Our target is a 3'-5' exonuclease from Flavobacteriales.

Here is its sequence: MYDKNKIVILDLEATCWEQNSSYQRSLSEIIEIGVCVLDINTGGITQNEGILVKPFKSEVSAFCTELTTLTQEMLDTKGVTLSEACMILREEYKTETLVWASYGEYDKKMLENQCRKWSILYPMNDNHINVKYVFLCT

And here is the starting minibinder: MTAEEAYKEMEKKLKRIENNDPKKGRKGRDFLQFIAYGVIVIINIDDDDDDEELKKEILAAWKRLPKALRKAYKKI

Here is the predicted structure of the unmutated complex.
Amino acid sequence: MYDKNKIVILDLEATCWEQNSSYQRSLSEIIEIGVCVLDINTGGITQNEGILVKPFKSEVSAFCTELTTLTQEMLDTKGVTLSEACMILREEYKTETLVWASYGEYDKKMLENQCRKWSILYPMNDNHINVKYVFLCT
Amino acid sequence: MTAEEAYKEMEKKLKRIENNDPKKGRKGRDFLQFIAYGVIVIINIDDDDDDEELKKEILAAWKRLPKALRKAYKKI
């Protein structure tokens, strides 16, 4: 059921390094999907979770842990695969139908790129709000 | 929820991000809620001139965010 009063809010964390070269950014993998459902009429926030994701090849550096608070051990013990995380998004957060939002385009591009790279069905629909730029242009 | 009410929640979350206080929960969850309340502000703000003061406050908060994120999260 499409619910026009609900918006999915998404914020990704990914492996990262102090030396932020273009090559290192190409190695970056999603390690947490922060997600919640917002009721735009009441302001209520539900299903506020951090889905921990095991990277395919990338490892969590000490720099990344300092930045994200995520450790390799947390991902190893509690993380799901990116494919499983995408299934959770589709099934529990209805991301194929609900409008969704993020701050900036990075999260959209990152998820698209990671799903393409690892041959995973992209879970988000096209109705995306980029919160960073909507007010700054007015 | 009104745009003004949502903006006050946004500001509260922004201050938590700027303070980078790990005892108050994961930094990413403050930012997730900041985004959520920002959506409510966007949806409910009127384009006419009688909201001009609120628009100025929102813009000021938005301009603070990249510095706060660089300090807390190094994402930008």

Every structure and binding effect we discuss is computed rather than measured.

We begin with Leu32 to Arg, in the binder's second helix, where leucine rests against target residues Ile9 to Asp11 and Gly34 to Cys36. This substitution presumably makes the binder superior to the starting design. The pose shifts, and arginine keeps Gly34 and Val35 while hydrogen bonding to target Asn48. Its long stem and polar tip seem to suit this spot, and it joins the current lead.

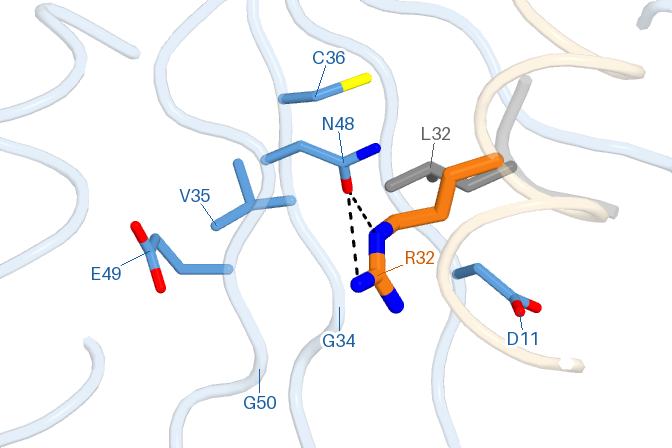
Leu32 to Arg near target Gly34, Val35 and Asn48, with the old side chain gray, the new one orange and target residues blue. Dashes in these pictures mark polar contacts in a single prediction; the description keeps to bonds found in a majority of the models.

Next come Met1 to Asn and Lys74 to Ala, both in loops. The methionine grazes target Asn41 and Gly43, and the lysine has no steady partner. The short version: likely much worse binding. No reliable pose emerges, which such faint contacts do not explain.

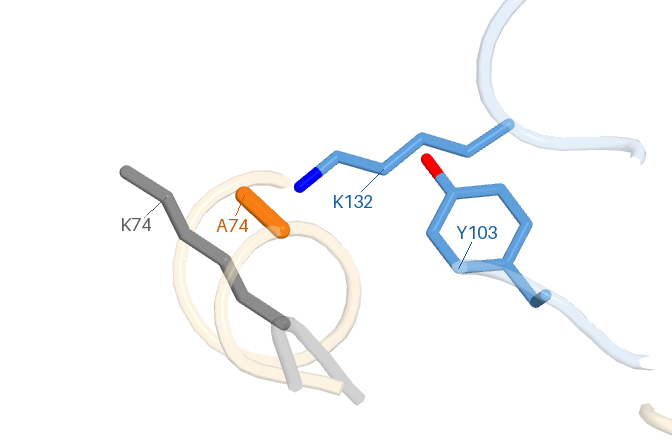
Lys74 to Ala, with target Tyr103 and Lys132.

Now Ala36 to Asp and Ile42 to Val, in helix two. The alanine nestles against target Ile9, Leu38 and Ile45, and the isoleucine against Val131 and Val134. The predicted outcome is a large loss of binding, with no dependable pose. Burying a charge among hydrophobic side chains is a plausible cause, though the shorter valine may contribute.

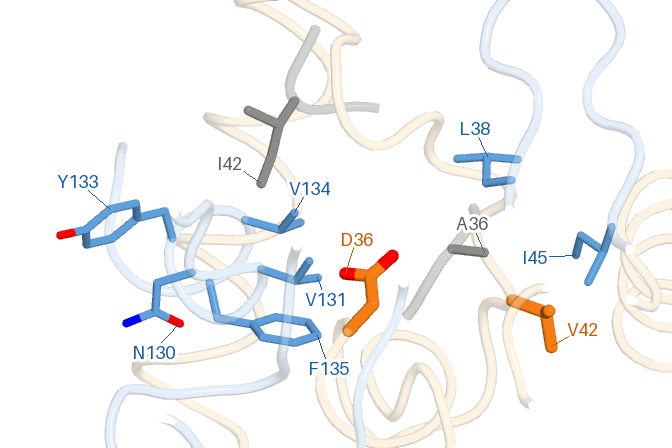
Ala36 to Asp and Ile42 to Val, with target Leu38, Ile45, Val131 and Val134.

Tyr73 to Asp changes a loop residue that only brushes target Asp11. For this candidate, the modelled interface binds about the same. In a shifted pose, aspartate skims target Tyr103 and Tyr106, so one marginal contact seems to replace another. We keep the tyrosine.

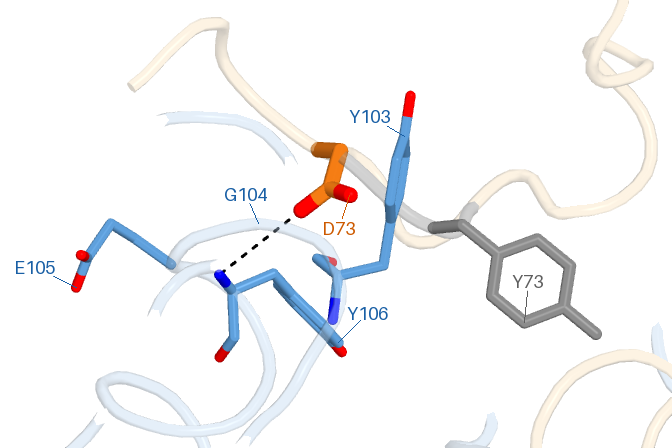
Tyr73 to Asp, with target Tyr103 and Tyr106.

Take Arg32 to Tyr with Ala36 to Tyr, replacing the Asn48 hydrogen bond donor and the small residue facing target Ile9, Leu38 and Ile45. The predicted effect on binding, judged against the current lead, is a reduction. Tyr32 touches Asn48 without that bond, and Tyr36 reaches toward target Ile40 and Gly43. The two rings may be pushing the helix out of its seat.

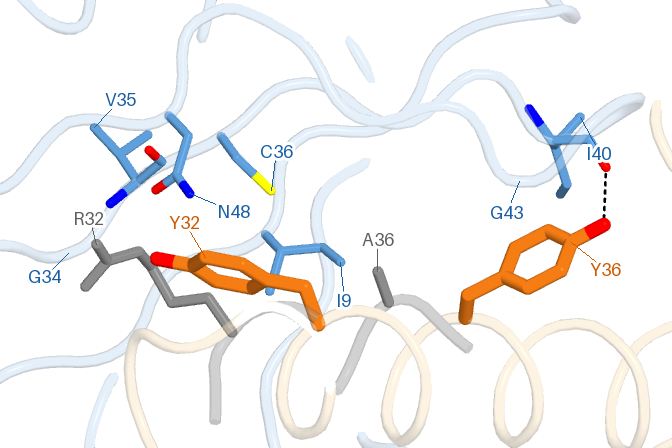
Arg32 to Tyr and Ala36 to Tyr, with target Ile9, Ile40, Gly43 and Asn48.

Met1 to Gln comes with Gly25 to Ile. The methionine lightly meets target Asn41 and Gly43, while the loop glycine has no regular contact. The pair presumably leaves the binder far inferior to the current lead, and it cannot be placed with confidence. The loop may need glycine's flexibility, though both candidates that replace Met1 fare badly.

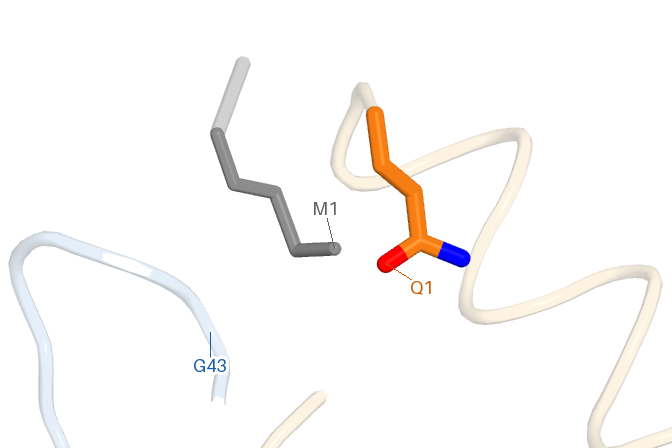
Met1 to Gln, with target Gly43.

Now Arg29 to Tyr and Trp62 to Lys. The arginine, in helix two, hydrogen bonds to the backbone of target Asn48, and the tryptophan, in helix three, leans on target Tyr103. In short, likely better binding. The pose moves, Tyr29 lies against Asn48 and bonds to it through its own backbone, and Lys62 meets target Phe135. The helices may settle more comfortably, but we cannot divide the credit. Both substitutions enter the current lead.

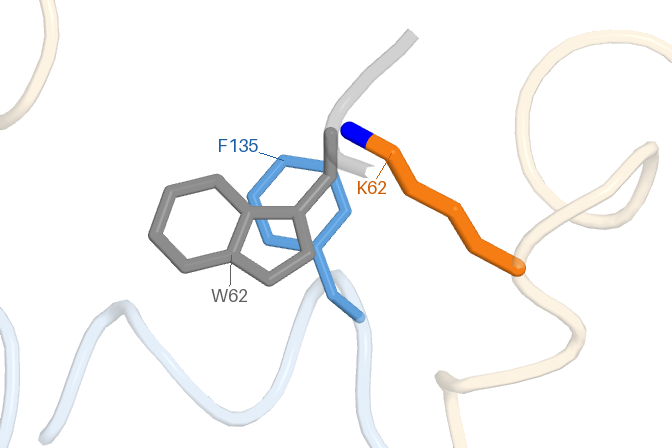
Trp62 to Lys, with target Phe135.

Ile35 to Tyr alters a helix-two residue enclosed by target Ile9, Ser102, Tyr103 and Val131. The computed outcome is a steep loss of binding. No convincing pose remains, probably because the pocket cannot accommodate a long aromatic side chain.

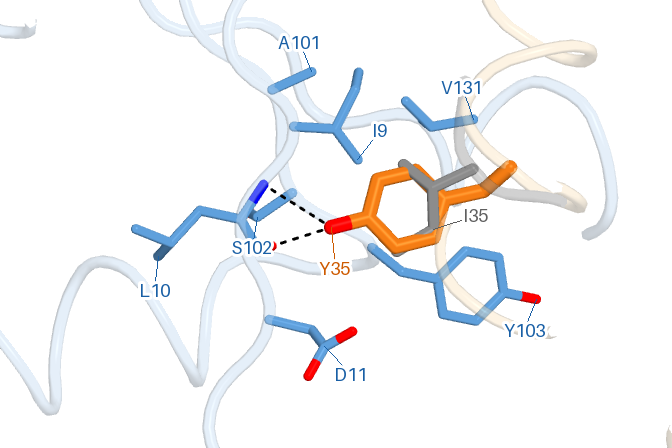
Ile35 to Tyr, with target Ile9, Ser102, Tyr103 and Val131.

Along the same helix, we have Gln33 to Val and Ala36 to Phe. Both original residues touch target Ile45, and the alanine also meets Ile9 and Leu38. This candidate is predicted to bind far worse, without a settled pose. Crowding at position 36 would fit the earlier tyrosine result, but losing the glutamine could matter too.

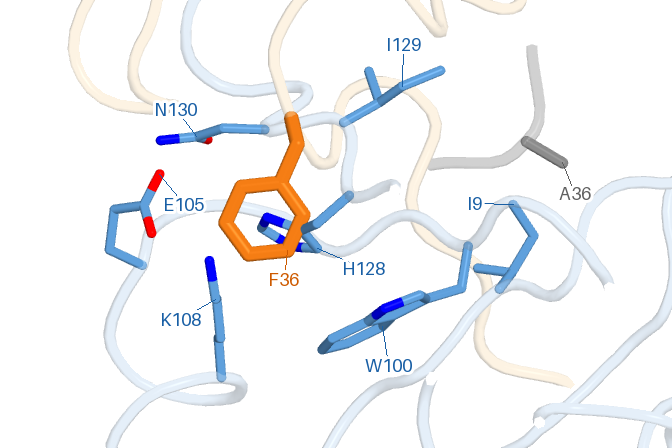
Ala36 to Phe, with target Ile9, Trp100 and Ile129.

Consider Arg32 to Glu with Ile35 to Phe. Here the arginine contacts target Asp11, Gly34, Val35 and Asn48, and the isoleucine fills the pocket beside Ile9. The expected effect on binding is a sharp reduction. Glutamate brings negative charge close to Asp11, phenylalanine loses Ile9 and Ser102, and the binder's Phe31 slips off Asp11 and Tyr103. Repulsion and crowding may both be at work.

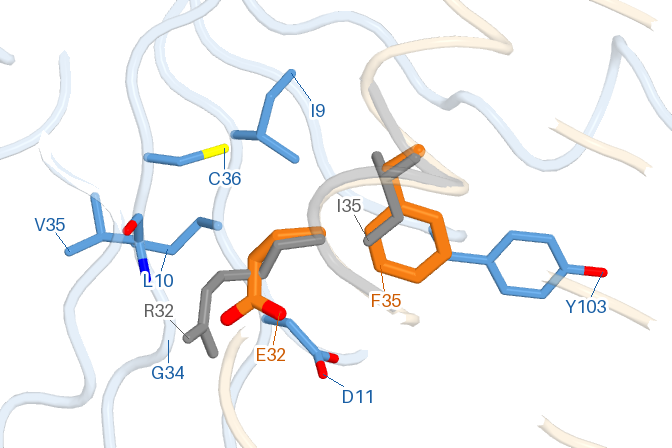
Arg32 to Glu and Ile35 to Phe, with target Ile9, Asp11, Gly34 and Tyr103.

Next are Phe31 to Trp and Lys63 to Trp. The phenylalanine, in helix two, lies against target Asp11 and Tyr103, while the lysine, in helix three, has no lasting contact. These presumably leave the binder on par with the current lead. Trp31 keeps both partners and Trp63 finds none, so position 31 seems to accept either ring. Neither is retained.

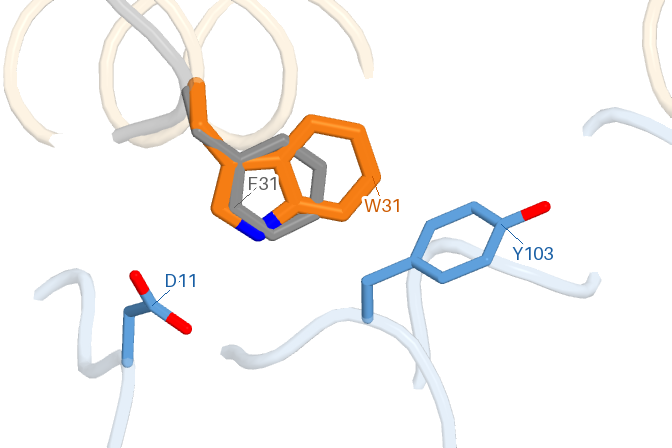
Phe31 to Trp, with target Asp11 and Tyr103.

Arg32 to Gln and Arg64 to Ile replace the partner of target Asn48 and an unengaged helix-three residue. The short version: likely worse binding. Glutamine stays against target Gly34 and Val35, but neither it nor the binder's Tyr29 bonds to Asn48, and Ile64 remains unengaged. Arginine's reach may be what secures this end of the helix.

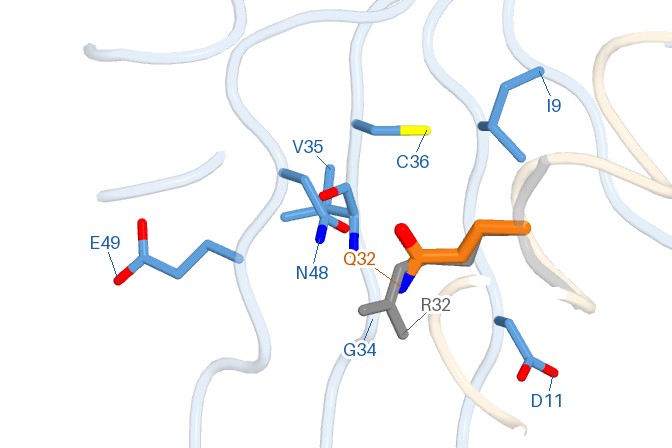
Arg32 to Gln, with target Gly34, Val35 and Asn48.

Then Val41 to Thr and Leu65 to Lys. The valine, in helix two, sits on target Val134, and the leucine, in helix three, grazes Phe135. The predicted outcome is a heavy loss of binding, with no trustworthy pose. Both substitutions add polarity, which could disturb this hydrophobic patch or the binder's own fold.

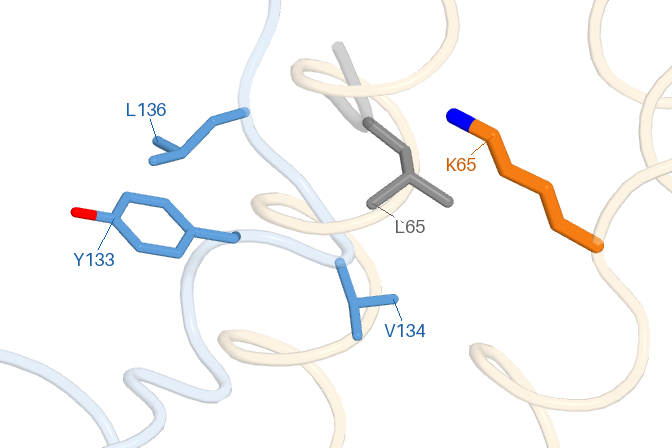
Leu65 to Lys, with target Tyr133, Val134 and Leu136.

Pro66 to Arg and Leu69 to Arg fall in helix three and the following loop, where neither original residue holds the target. The modelled interface binds essentially no differently. Arg69 forms salt bridges with target Asp11 and Glu13, but Arg66 approaches the positive Lys132 of the target. Attraction and repulsion may cancel, and the current lead stands.

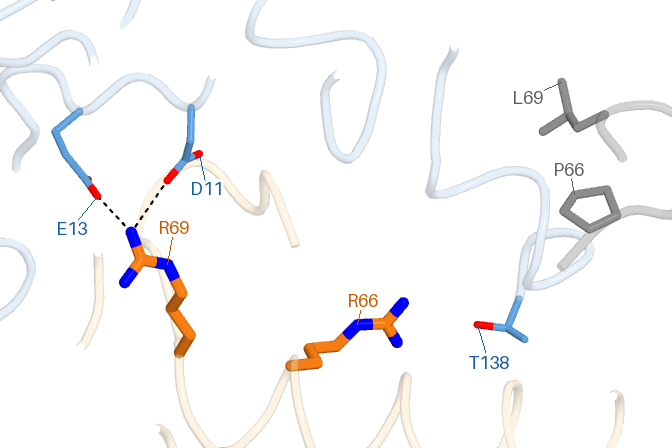
Pro66 to Arg and Leu69 to Arg, with target Asp11, Glu13 and Thr138.

Lys27 to Arg, in helix two, and Ala72 to Gly, in the terminal loop, also change residues without steady target contacts. The predicted effect on binding is a large improvement. Arg27 hydrogen bonds to the backbone of target Leu67, and Gly72 skims Cys16 and Leu67. As the pose shifts, the binder's Tyr37 gains target Gly43, and its Ile42 gains Tyr133. A new anchor and a more flexible tail may both help, and both are carried forward.

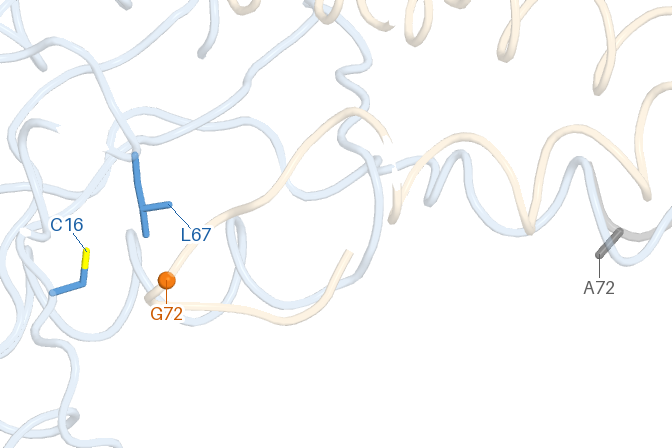
Ala72 to Gly, with target Cys16 and Leu67.

Ile35 to Val trims one carbon from the residue facing target Ile9, Ser102, Tyr103 and Val131. This presumably makes the binder inferior to the current lead. Valine no longer reaches Tyr103, and the binder's Arg70 and Tyr73 lose contacts too. Given the aromatic results, this pocket appears sensitive to size in both directions.

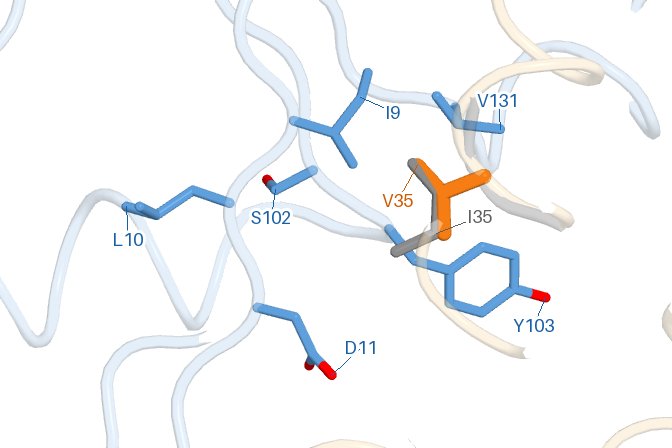
Ile35 to Val, with target Ile9, Ser102, Tyr103 and Val131.

Now Gln33 to Arg and Val39 to Ala, helix-two residues that rest on target Ile45 and Leu38, respectively. Briefly, likely worse binding. Arginine keeps Ile45, while alanine leaves Leu38 and only brushes target Ala101 and Val131. Lost packing may contribute, but the pair does not isolate it.

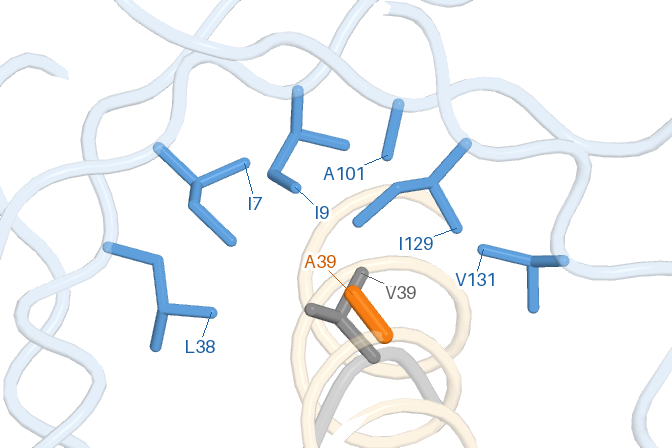
Val39 to Ala, with target Leu38, Ala101 and Val131.

In helix three, Asp51 to Val accompanies Ile58 to Ala. The aspartate has no stable partner, and the isoleucine covers target Val134 and Phe135. The computed outcome is a loss of binding. Val51 grazes target Thr138, Ala58 keeps only Phe135, and helix two loses its contacts with target Gly43 and Tyr133. The smaller side chain may leave this hydrophobic patch underfilled.

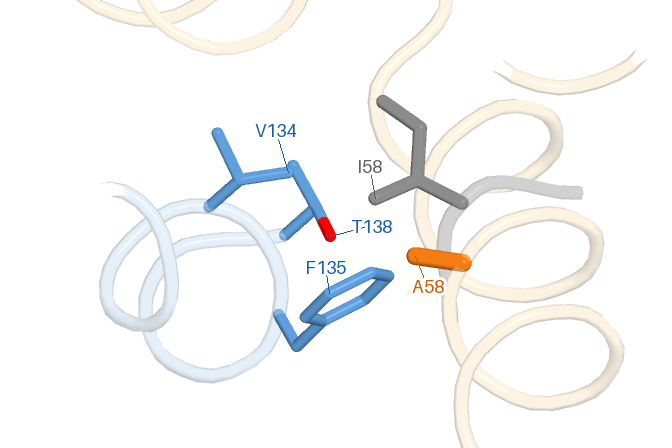
Ile58 to Ala, with target Val134, Phe135 and Thr138.

Here is Gln33 to Arg alone, at the position touching target Ile45. This candidate is predicted to bind much worse. Arginine still meets Ile45, so the local contact offers no explanation, although the binder's Tyr37, Ile42 and Tyr73 lose contacts elsewhere. Since the version with Val39 to Ala suffers less, we cannot blame that earlier loss on the alanine.

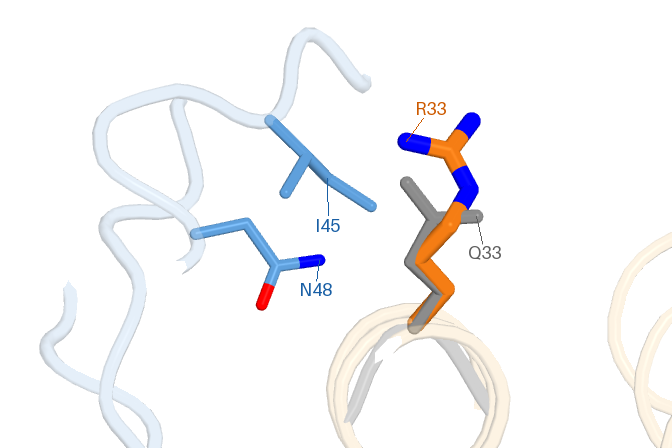
Gln33 to Arg, with target Ile45 and Asn48.

The best design overall thus carries Lys27 to Arg, Arg29 to Tyr, Leu32 to Arg, Trp62 to Lys and Ala72 to Gly. It has a confidently modelled interface and is predicted to bind far better than the start.

Its sequence is: MTAEEAYKEMEKKLKRIENNDPKKGRRGYDFRQFIAYGVIVIINIDDDDDDEELKKEILAAKKRLPKALRKGYKKI

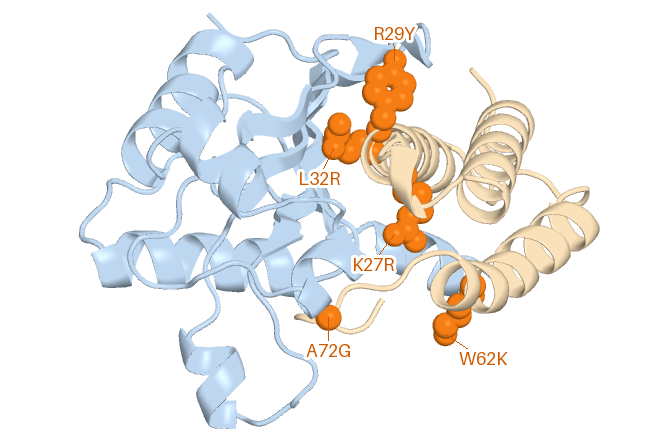
The final complex, with the target pale blue, the binder pale orange and the side chains that differ from the start as orange spheres.

So what does this target want? The predictions favor a closely fitted, largely hydrophobic second helix. On the binder, that means isoleucine at 35, an aromatic ring at 31 and probably a small residue at 36. Val41, Ile42 and Ile58 cover the target's hydrophobic surface around Val134, and seem best kept nonpolar and no smaller.

Around that core, the predictions favor polar anchors: the binder's Arg32 and Tyr29 at target Asn48, and Arg27 at the Leu67 backbone, accompanied by glycine at 72. In the final model, the binder's Lys71 and Lys74 also pair with the target's acidic Asp11, Glu13 and Asp107, although added salt bridges do not guarantee a gain.

They disfavor an aromatic ring or valine at binder position 35 and arginine in place of Gln33. With less certainty, because those substitutions come in pairs, they also argue against bulk or charge at 36 and an acid at 32, beside the target's Asp11.